# A nanobody against human PHLDB1

The nanobody in this study covers a surface of pleckstrin homology-like domain family B member 1 (PHLDB1) where a β-strand runs beside an α-helix. Nonpolar side chains lie between the two, with charged ones along the margins.

Target sequence: SKVCRGYLVKMGGKIKSWKKRWFVFDRLKRTLSYYVDKHETKLKGVIYFQAIEEVYYDHLRSAAKKRFFRFTMVTESPNPALTFCVKTHDRLYYMVAPSAEAMRIWMDVIVTGAE

Starting nanobody: EVQLVESGGGLVQPGGSLRLSCAASGFTFEDYYMSWVRQAPGKGLEWIGRIYSGGSTSYNPSLKSLVTISRDNSKNTLYLQMNSLRAEDTATYYCARELYFKRTDSSGKTTYYMDVWGQGTTVTVSS

Backbone model:
Amino acid sequence: SKVCRGYLVKMGGKIKSWKKRWFVFDRLKRTLSYYVDKHETKLKGVIYFQAIEEVYYDHLRSAAKKRFFRFTMVTESPNPALTFCVKTHDRLYYMVAPSAEAMRIWMDVIVTGAE
Amino acid sequence: EVQLVESGGGLVQPGGSLRLSCAASGFTFEDYYMSWVRQAPGKGLEWIGRIYSGGSTSYNPSLKSLVTISRDNSKNTLYLQMNSLRAEDTATYYCARELYFKRTDSSGKTTYYMDVWGQGTTVTVSS
Repeated sequence: SKVCRGYLVKMGGKIKSWKKRWFVFDRLKRTLSYYVDKHETKLKGVIYFQAIEEVYYDHLRSAAKKRFFRFTMVTESPNPALTFCVKTHDRLYYMVAPSAEAMRIWMDVIVTGAE
Repeated sequence: EVQLVESGGGLVQPGGSLRLSCAASGFTFEDYYMSWVRQAPGKGLEWIGRIYSGGSTSYNPSLKSLVTISRDNSKNTLYLQMNSLRAEDTATYYCARELYFKRTDSSGKTTYYMDVWGQGTTVTVSS
């Protein structure tokens, strides 16, 4: 699919709280954008494919997760088993999917886009 | 205990076909990307390809026409189908579980992080 849309819960940038955002993956534009809601009228951020350095499941990095928590003081995910991470050169995004299937779909599109 | 066990190797004639299997246990198989890697006698490791959680694939361009990777999540099994085999395809074939996607430097090169490997299965292509 060239486009993938849906809600994900993400950790906020300025205010460290979990926020529901409408994400739009666009393979042709080579962007992962997020909006306040599904109407796509208020853009909150853009992640360019070329800026993506790492994509991983949060729950599968236990040793690195412990070390990372100590250095970043990250607020606990509301659902660690459904959390995946996208690291860019200047930010680490934590995203919570509504289901395991949704998490795998988002991971796959983002990874293949960033390759 | 996390384990990967390859099978299906053996002797095959040039031009032949062979399907290798990799049985996975001890983890949620469908959540992980999986790779096949081979090592010819006296040579380094050569990446064959990857299958993503949703079933799409990415291949080493030099091998793409010869191989197909598939998975059966209900059987926790990874497969490598090889066709039109040649003597240069003689190697030990390994399956590996990938930890995550990562670029290695600013040039955009990608390093594969494989945390669990099988013991390998040997394929010999000889007339």

All structures and binding effects described here come from computation, not measurement. Residues are numbered sequentially along each chain, not by an antibody scheme. The starting nanobody, which has no reliably predicted position on the target, is the current lead at the outset.

## 1. E30→D + E98→G

E30→D + E98→G leaves predicted binding as poor as before. Shortening an acid in the binder's CDR1 loop and removing one from CDR3 yields no trustworthy complex, so there are no contacts to compare. Neither mutation is kept.

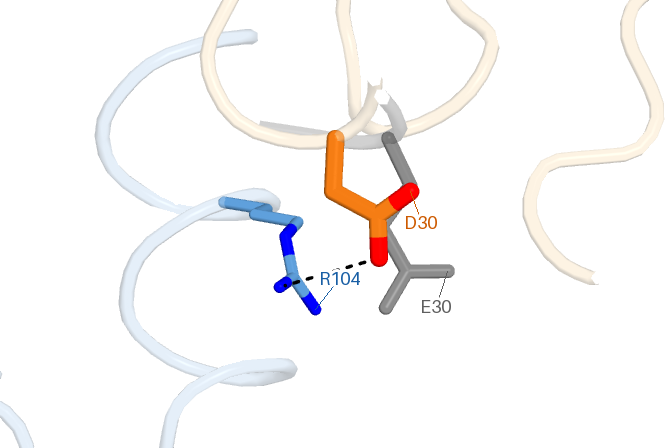
E30→D near target R104, with the old side chain in gray, the new one in orange and the target in blue. Only one of the repeated predictions is pictured each time, with dashes for its possible hydrogen bonds; some don't hold up in repeat predictions, and the text doesn't count them.

## 2. Y33→W

Y33→W is predicted to improve binding greatly. The nanobody now takes a defined position, with W33 of CDR1 resting against M107 and V111 on the target helix and hydrogen-bonding to target D108. The indole plausibly suits this spot because it combines a broad nonpolar face with a hydrogen-bond donor. This design becomes the current lead.

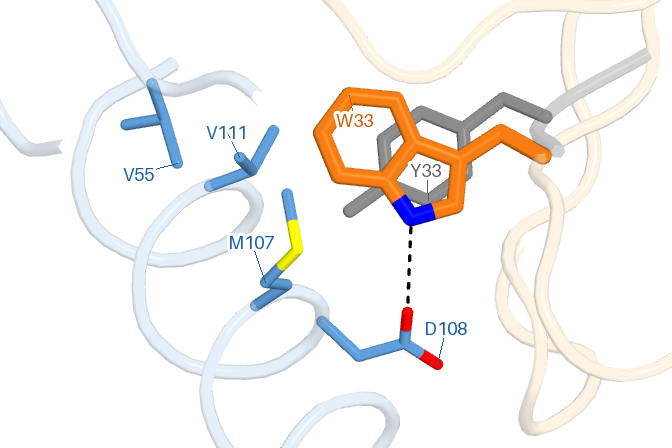
Y33→W among target V55, M107, D108 and V111.

## 3. E30→D + W33→Y + T104→Y

The combination E30→D + W33→Y + T104→Y is predicted to impair binding, and is set aside. In the current lead, binder E30 forms a salt bridge with target R104 and W33 sits on the helix, while T104 of CDR3 has no lasting partner. The variant cannot be placed reliably. Losing the tryptophan is a likely cause, though it is not isolated here.

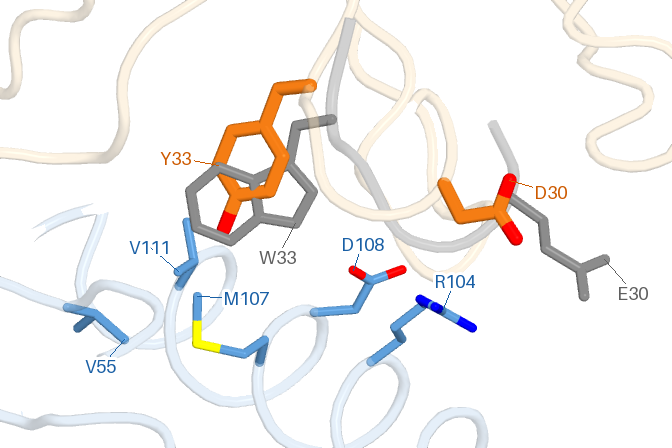
W33→Y and E30→D with target V55, R104, M107, D108 and V111.

## 4. E30→D + W33→Y + Y100→T

With E30→D + W33→Y + Y100→T, predicted binding is severely impaired. Before the change, Y100 of CDR3 lies against E54 and Y56 on the target strand and hydrogen-bonds to E54. Afterward, no dependable arrangement remains, perhaps because helix and strand contacts are disturbed together. The current lead stands.

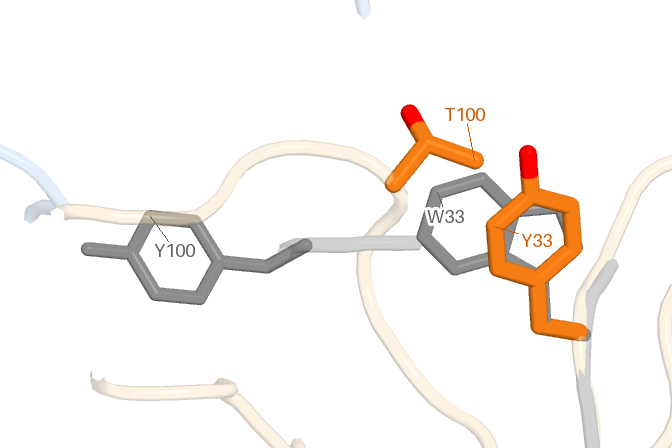
W33→Y and Y100→T, with the old binder superimposed on the new pose and no target residue near enough to draw.

## 5. E30→D + W33→Y + L99→V

E30→D + W33→Y + L99→V is predicted to impair binding. Binder L99, in CDR3, meets target Y57 and M107 in the current lead and shares a backbone hydrogen bond with Y57. Valine has less reach, but the variant's placement is too uncertain to show whether that matters. The mutations are dropped.

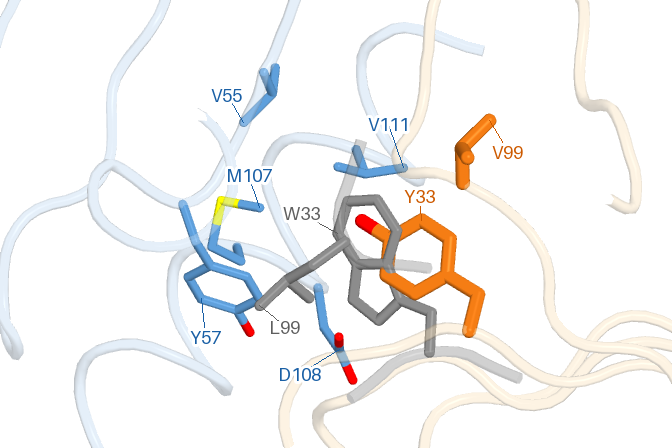
W33→Y and L99→V with target V55, Y57, M107, D108 and V111.

## 6. E30→D

On its own, E30→D probably impairs predicted binding. The binder's aspartate still touches target R104 but loses the salt bridge, and neighboring binder D31 stops packing against that arginine. A side chain one methylene shorter may position its charge less well in this setting. The current lead keeps E30.

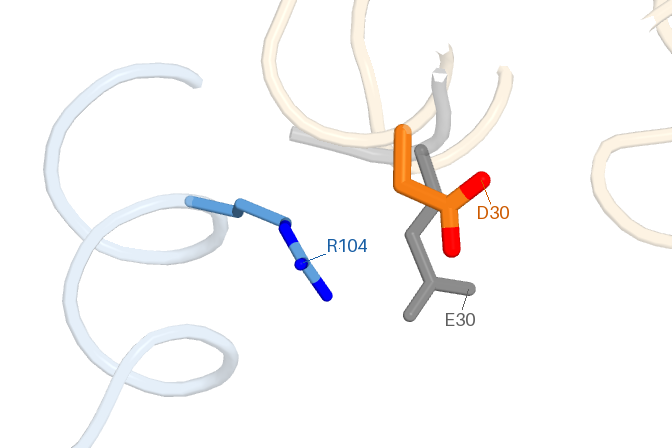
E30→D beside target R104.

## 7. E30→D + W33→Y + E98→D

Together, E30→D + W33→Y + E98→D are predicted to impair binding sharply, and none is retained. No credible complex emerges. Since E98 of CDR3 has no persistent target contact, the contacts do not explain why this design falls further than design 3 or 5.

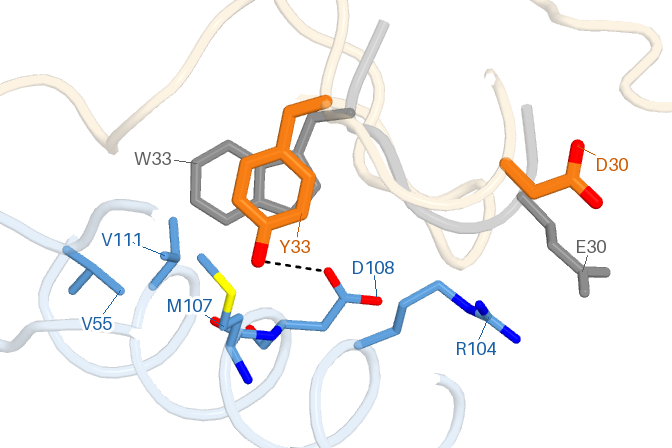
W33→Y and E30→D near target V55, R104, M107, D108 and V111.

## 8. E30→D + W33→F

The pair E30→D + W33→F is predicted to improve binding, and gives the new current lead. Binder F33 stays against target M107 and V111 without a hydrogen bond to D108, while binder D30 only grazes target R104. Binder D31 and S53 gain hydrogen bonds to target H59 and Y57, respectively, and binder L99 loses its hold on Y57.

Comparison with design 6, which differs only at position 33, credits the phenylalanine. Nonpolar packing there apparently matters more than the bond to target D108. Tyrosine's difficulty may therefore be its hydroxyl rather than its ring size.

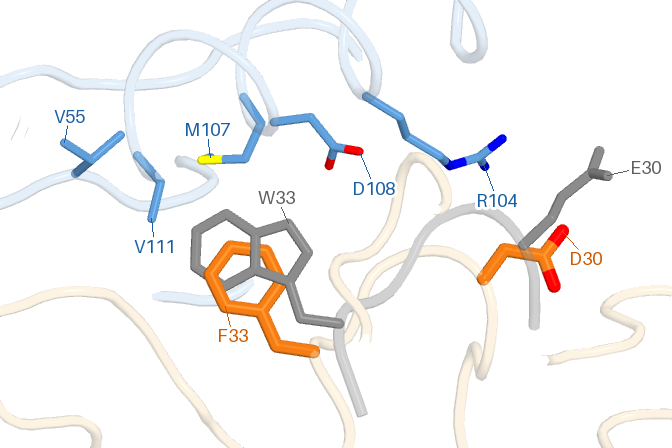
W33→F and E30→D with target V55, R104, M107, D108 and V111.

## 9. F33→Y + F101→L

F33→Y + F101→L is predicted to impair binding severely. In the current lead, F101 of CDR3 spans the target's strand (E53, E54, V55) and helix end (V111, A114, E115), and pairs its backbone with V55. The variant has no well-defined position and is discarded. Leucine may underfill that space, but its effect cannot be separated from that of Y33.

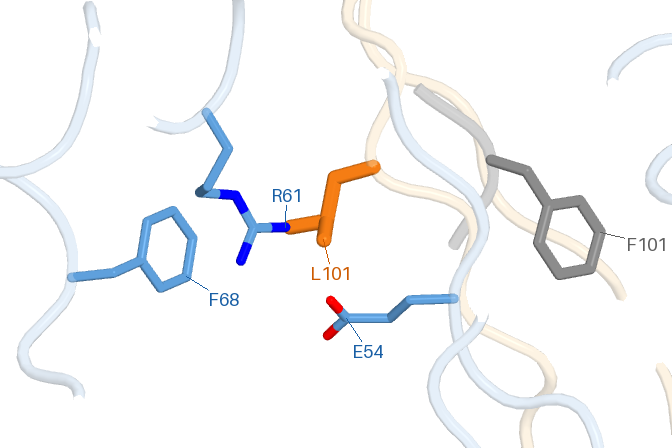
F101→L with target E54, R61 and F68, the old binder overlaid on the new pose.

## 10. D31→L + F33→W + G54→R

With D31→L + F33→W + G54→R, binding is predicted to improve. Binder position 31 trades polar links to target H59 and R104 for nonpolar contact with M103 and a backbone hydrogen bond to Y57. Binder W33 reaches target V55 and Y57 as well as M107 and V111, and hydrogen-bonds to Y57.

In CDR2, R54 keeps glycine's backbone bond to target D108 and lays its long side chain against target R104, I105 and D108. Binder L99 also regains its backbone bond with target Y57. Wider coverage plausibly explains the gain, though no single mutation can claim it. All three enter the current lead.

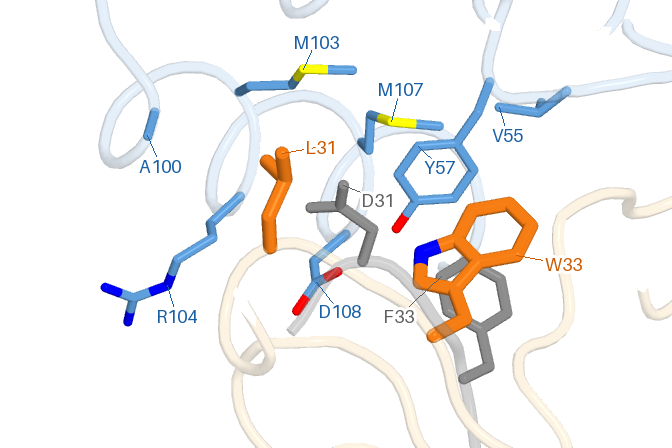
F33→W and D31→L among target V55, Y57, A100, M103, R104, M107 and D108.

## 11. R54→Y + Y100→K + K102→I

R54→Y + Y100→K + K102→I greatly impairs predicted binding. It replaces the binder's arginine on the helix and two CDR3 side chains that touch target E54. The nanobody can no longer be positioned with confidence, so the loss cannot be apportioned. The current lead is unchanged.

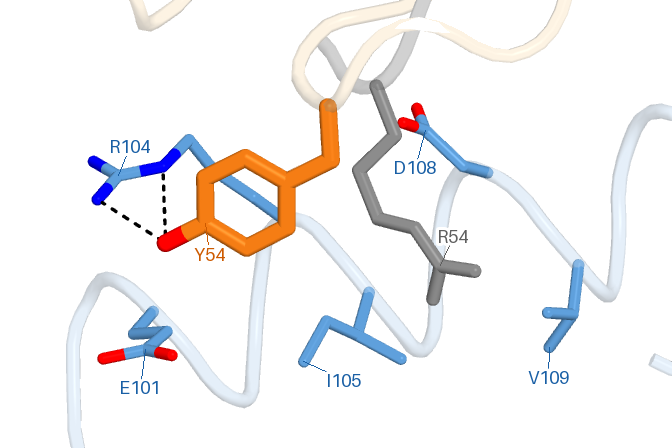
R54→Y with target E101, R104, I105, D108 and V109.

## 12. L31→D + R54→G + Y100→T

The set L31→D + R54→G + Y100→T is predicted to impair binding, and is not adopted. Binder D31 recovers a salt bridge with target R104 but leaves M103, and binder G54 retains only its backbone bond to target D108. Binder T100 still meets target Y56 and bonds to R61, but gives up E54. The new polar contacts seem not to repay the lost packing.

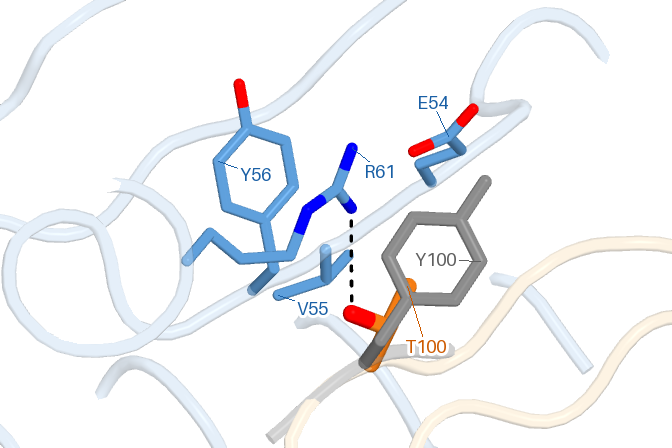
Y100→T with target E54, V55, Y56 and R61.

## 13. S56→T

S56→T makes little difference to predicted binding. The extra methyl group in CDR2 turns a glancing contact with target T112 into a fuller one, and binder Y32 and R103 gain hydrogen bonds to target H59 and Q50. These additions bring no clear benefit, and the current lead keeps serine.

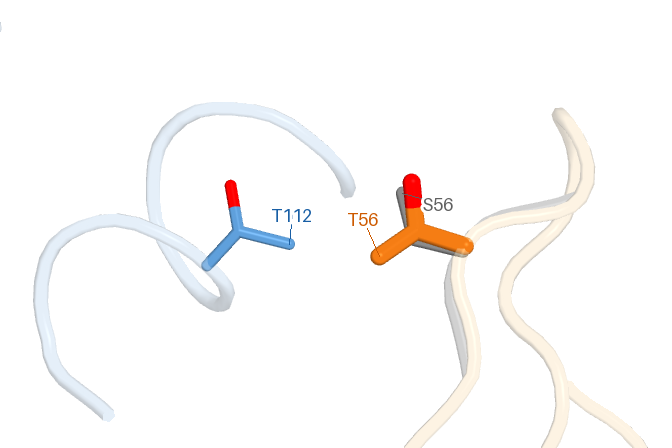
S56→T beside target T112.

## 14. L31→D + W33→Y + R54→A

L31→D + W33→Y + R54→A is predicted to impair binding heavily. Binder Y33 bonds to target D108 and touches V111, but lacks tryptophan's contacts with V55, Y57 and M107. Binder D31 leaves target M103, and binder A54 no longer packs against target D108. Thinner coverage of the nonpolar patch is a reasonable explanation. The current lead stays.

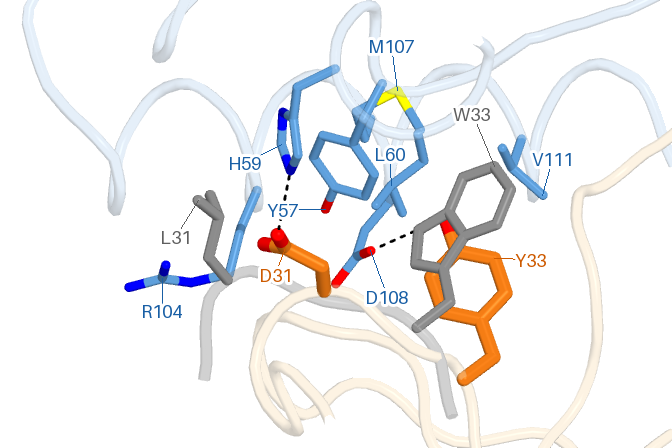
W33→Y and L31→D with target Y57, H59, L60, R104, M107, D108 and V111.

## 15. S56→K + L99→I + T104→N

After S56→K + L99→I + T104→N, predicted binding is about the same. Binder K56 approaches the like charge of target R27, and binder N104 has no stable partner. Binder I99 preserves the backbone bond with target Y57 while shifting its packing to L60. Elsewhere, binder L31 gains contact with target A100, and binder R50 loses its salt bridge to target E115. Gains and losses may cancel, and the mutations are not kept.

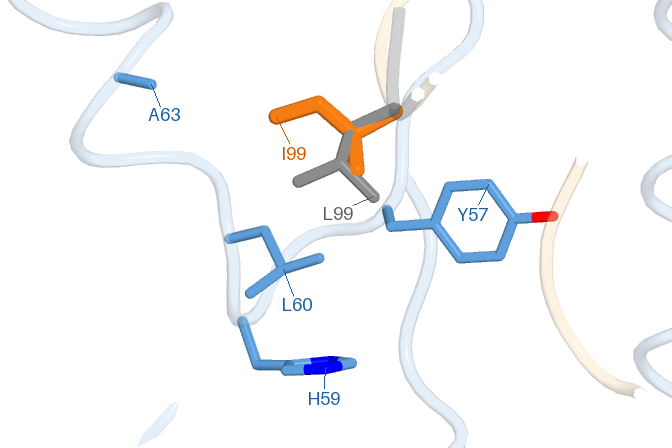
L99→I with target Y57, H59, L60 and A63.

## What this surface asks of a binder

Design 10 is the best overall, differing from the start by E30→D + D31→L + Y33→W + G54→R. It is predicted to bind far better than the starting nanobody, with moderate confidence in the modelled interface.

Final nanobody: EVQLVESGGGLVQPGGSLRLSCAASGFTFDLYWMSWVRQAPGKGLEWIGRIYSRGSTSYNPSLKSLVTISRDNSKNTLYLQMNSLRAEDTATYYCARELYFKRTDSSGKTTYYMDVWGQGTTVTVSS

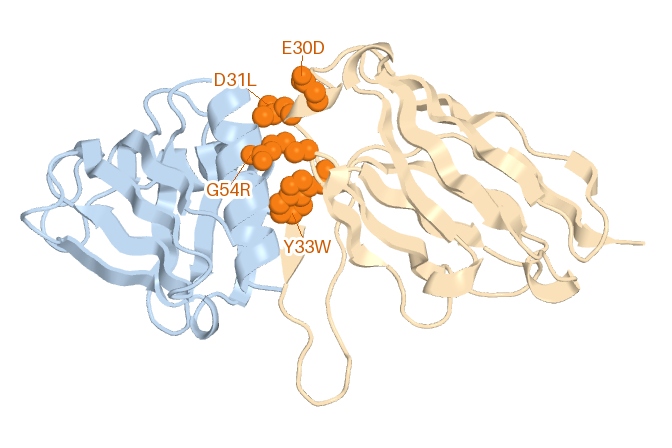
The final complex, with the target pale blue, the binder pale orange and the side chains that differ from the start as orange spheres.

The predictions most clearly favor tryptophan or phenylalanine at binder position 33, over target M107 and V111. As a group with W33, they also favor leucine at 31, against target M103, and arginine at 54, along the helix. In the preferred model, CDR3 follows the target strand through backbone hydrogen bonds from L99, F101 and R103, with aromatic packing from Y100 and F101. At the margins, binder D30 and R50 pair with target R104 and E115.

Binder positions 56 and 104 appear tolerant, as does position 99 toward isoleucine. The main thing to avoid is tyrosine at 33, which accompanies poor predicted binding wherever it appears. Replacing the aromatics at 100 and 101 or the arginine at 54 also looks unfavorable, although that evidence comes only from combined mutations.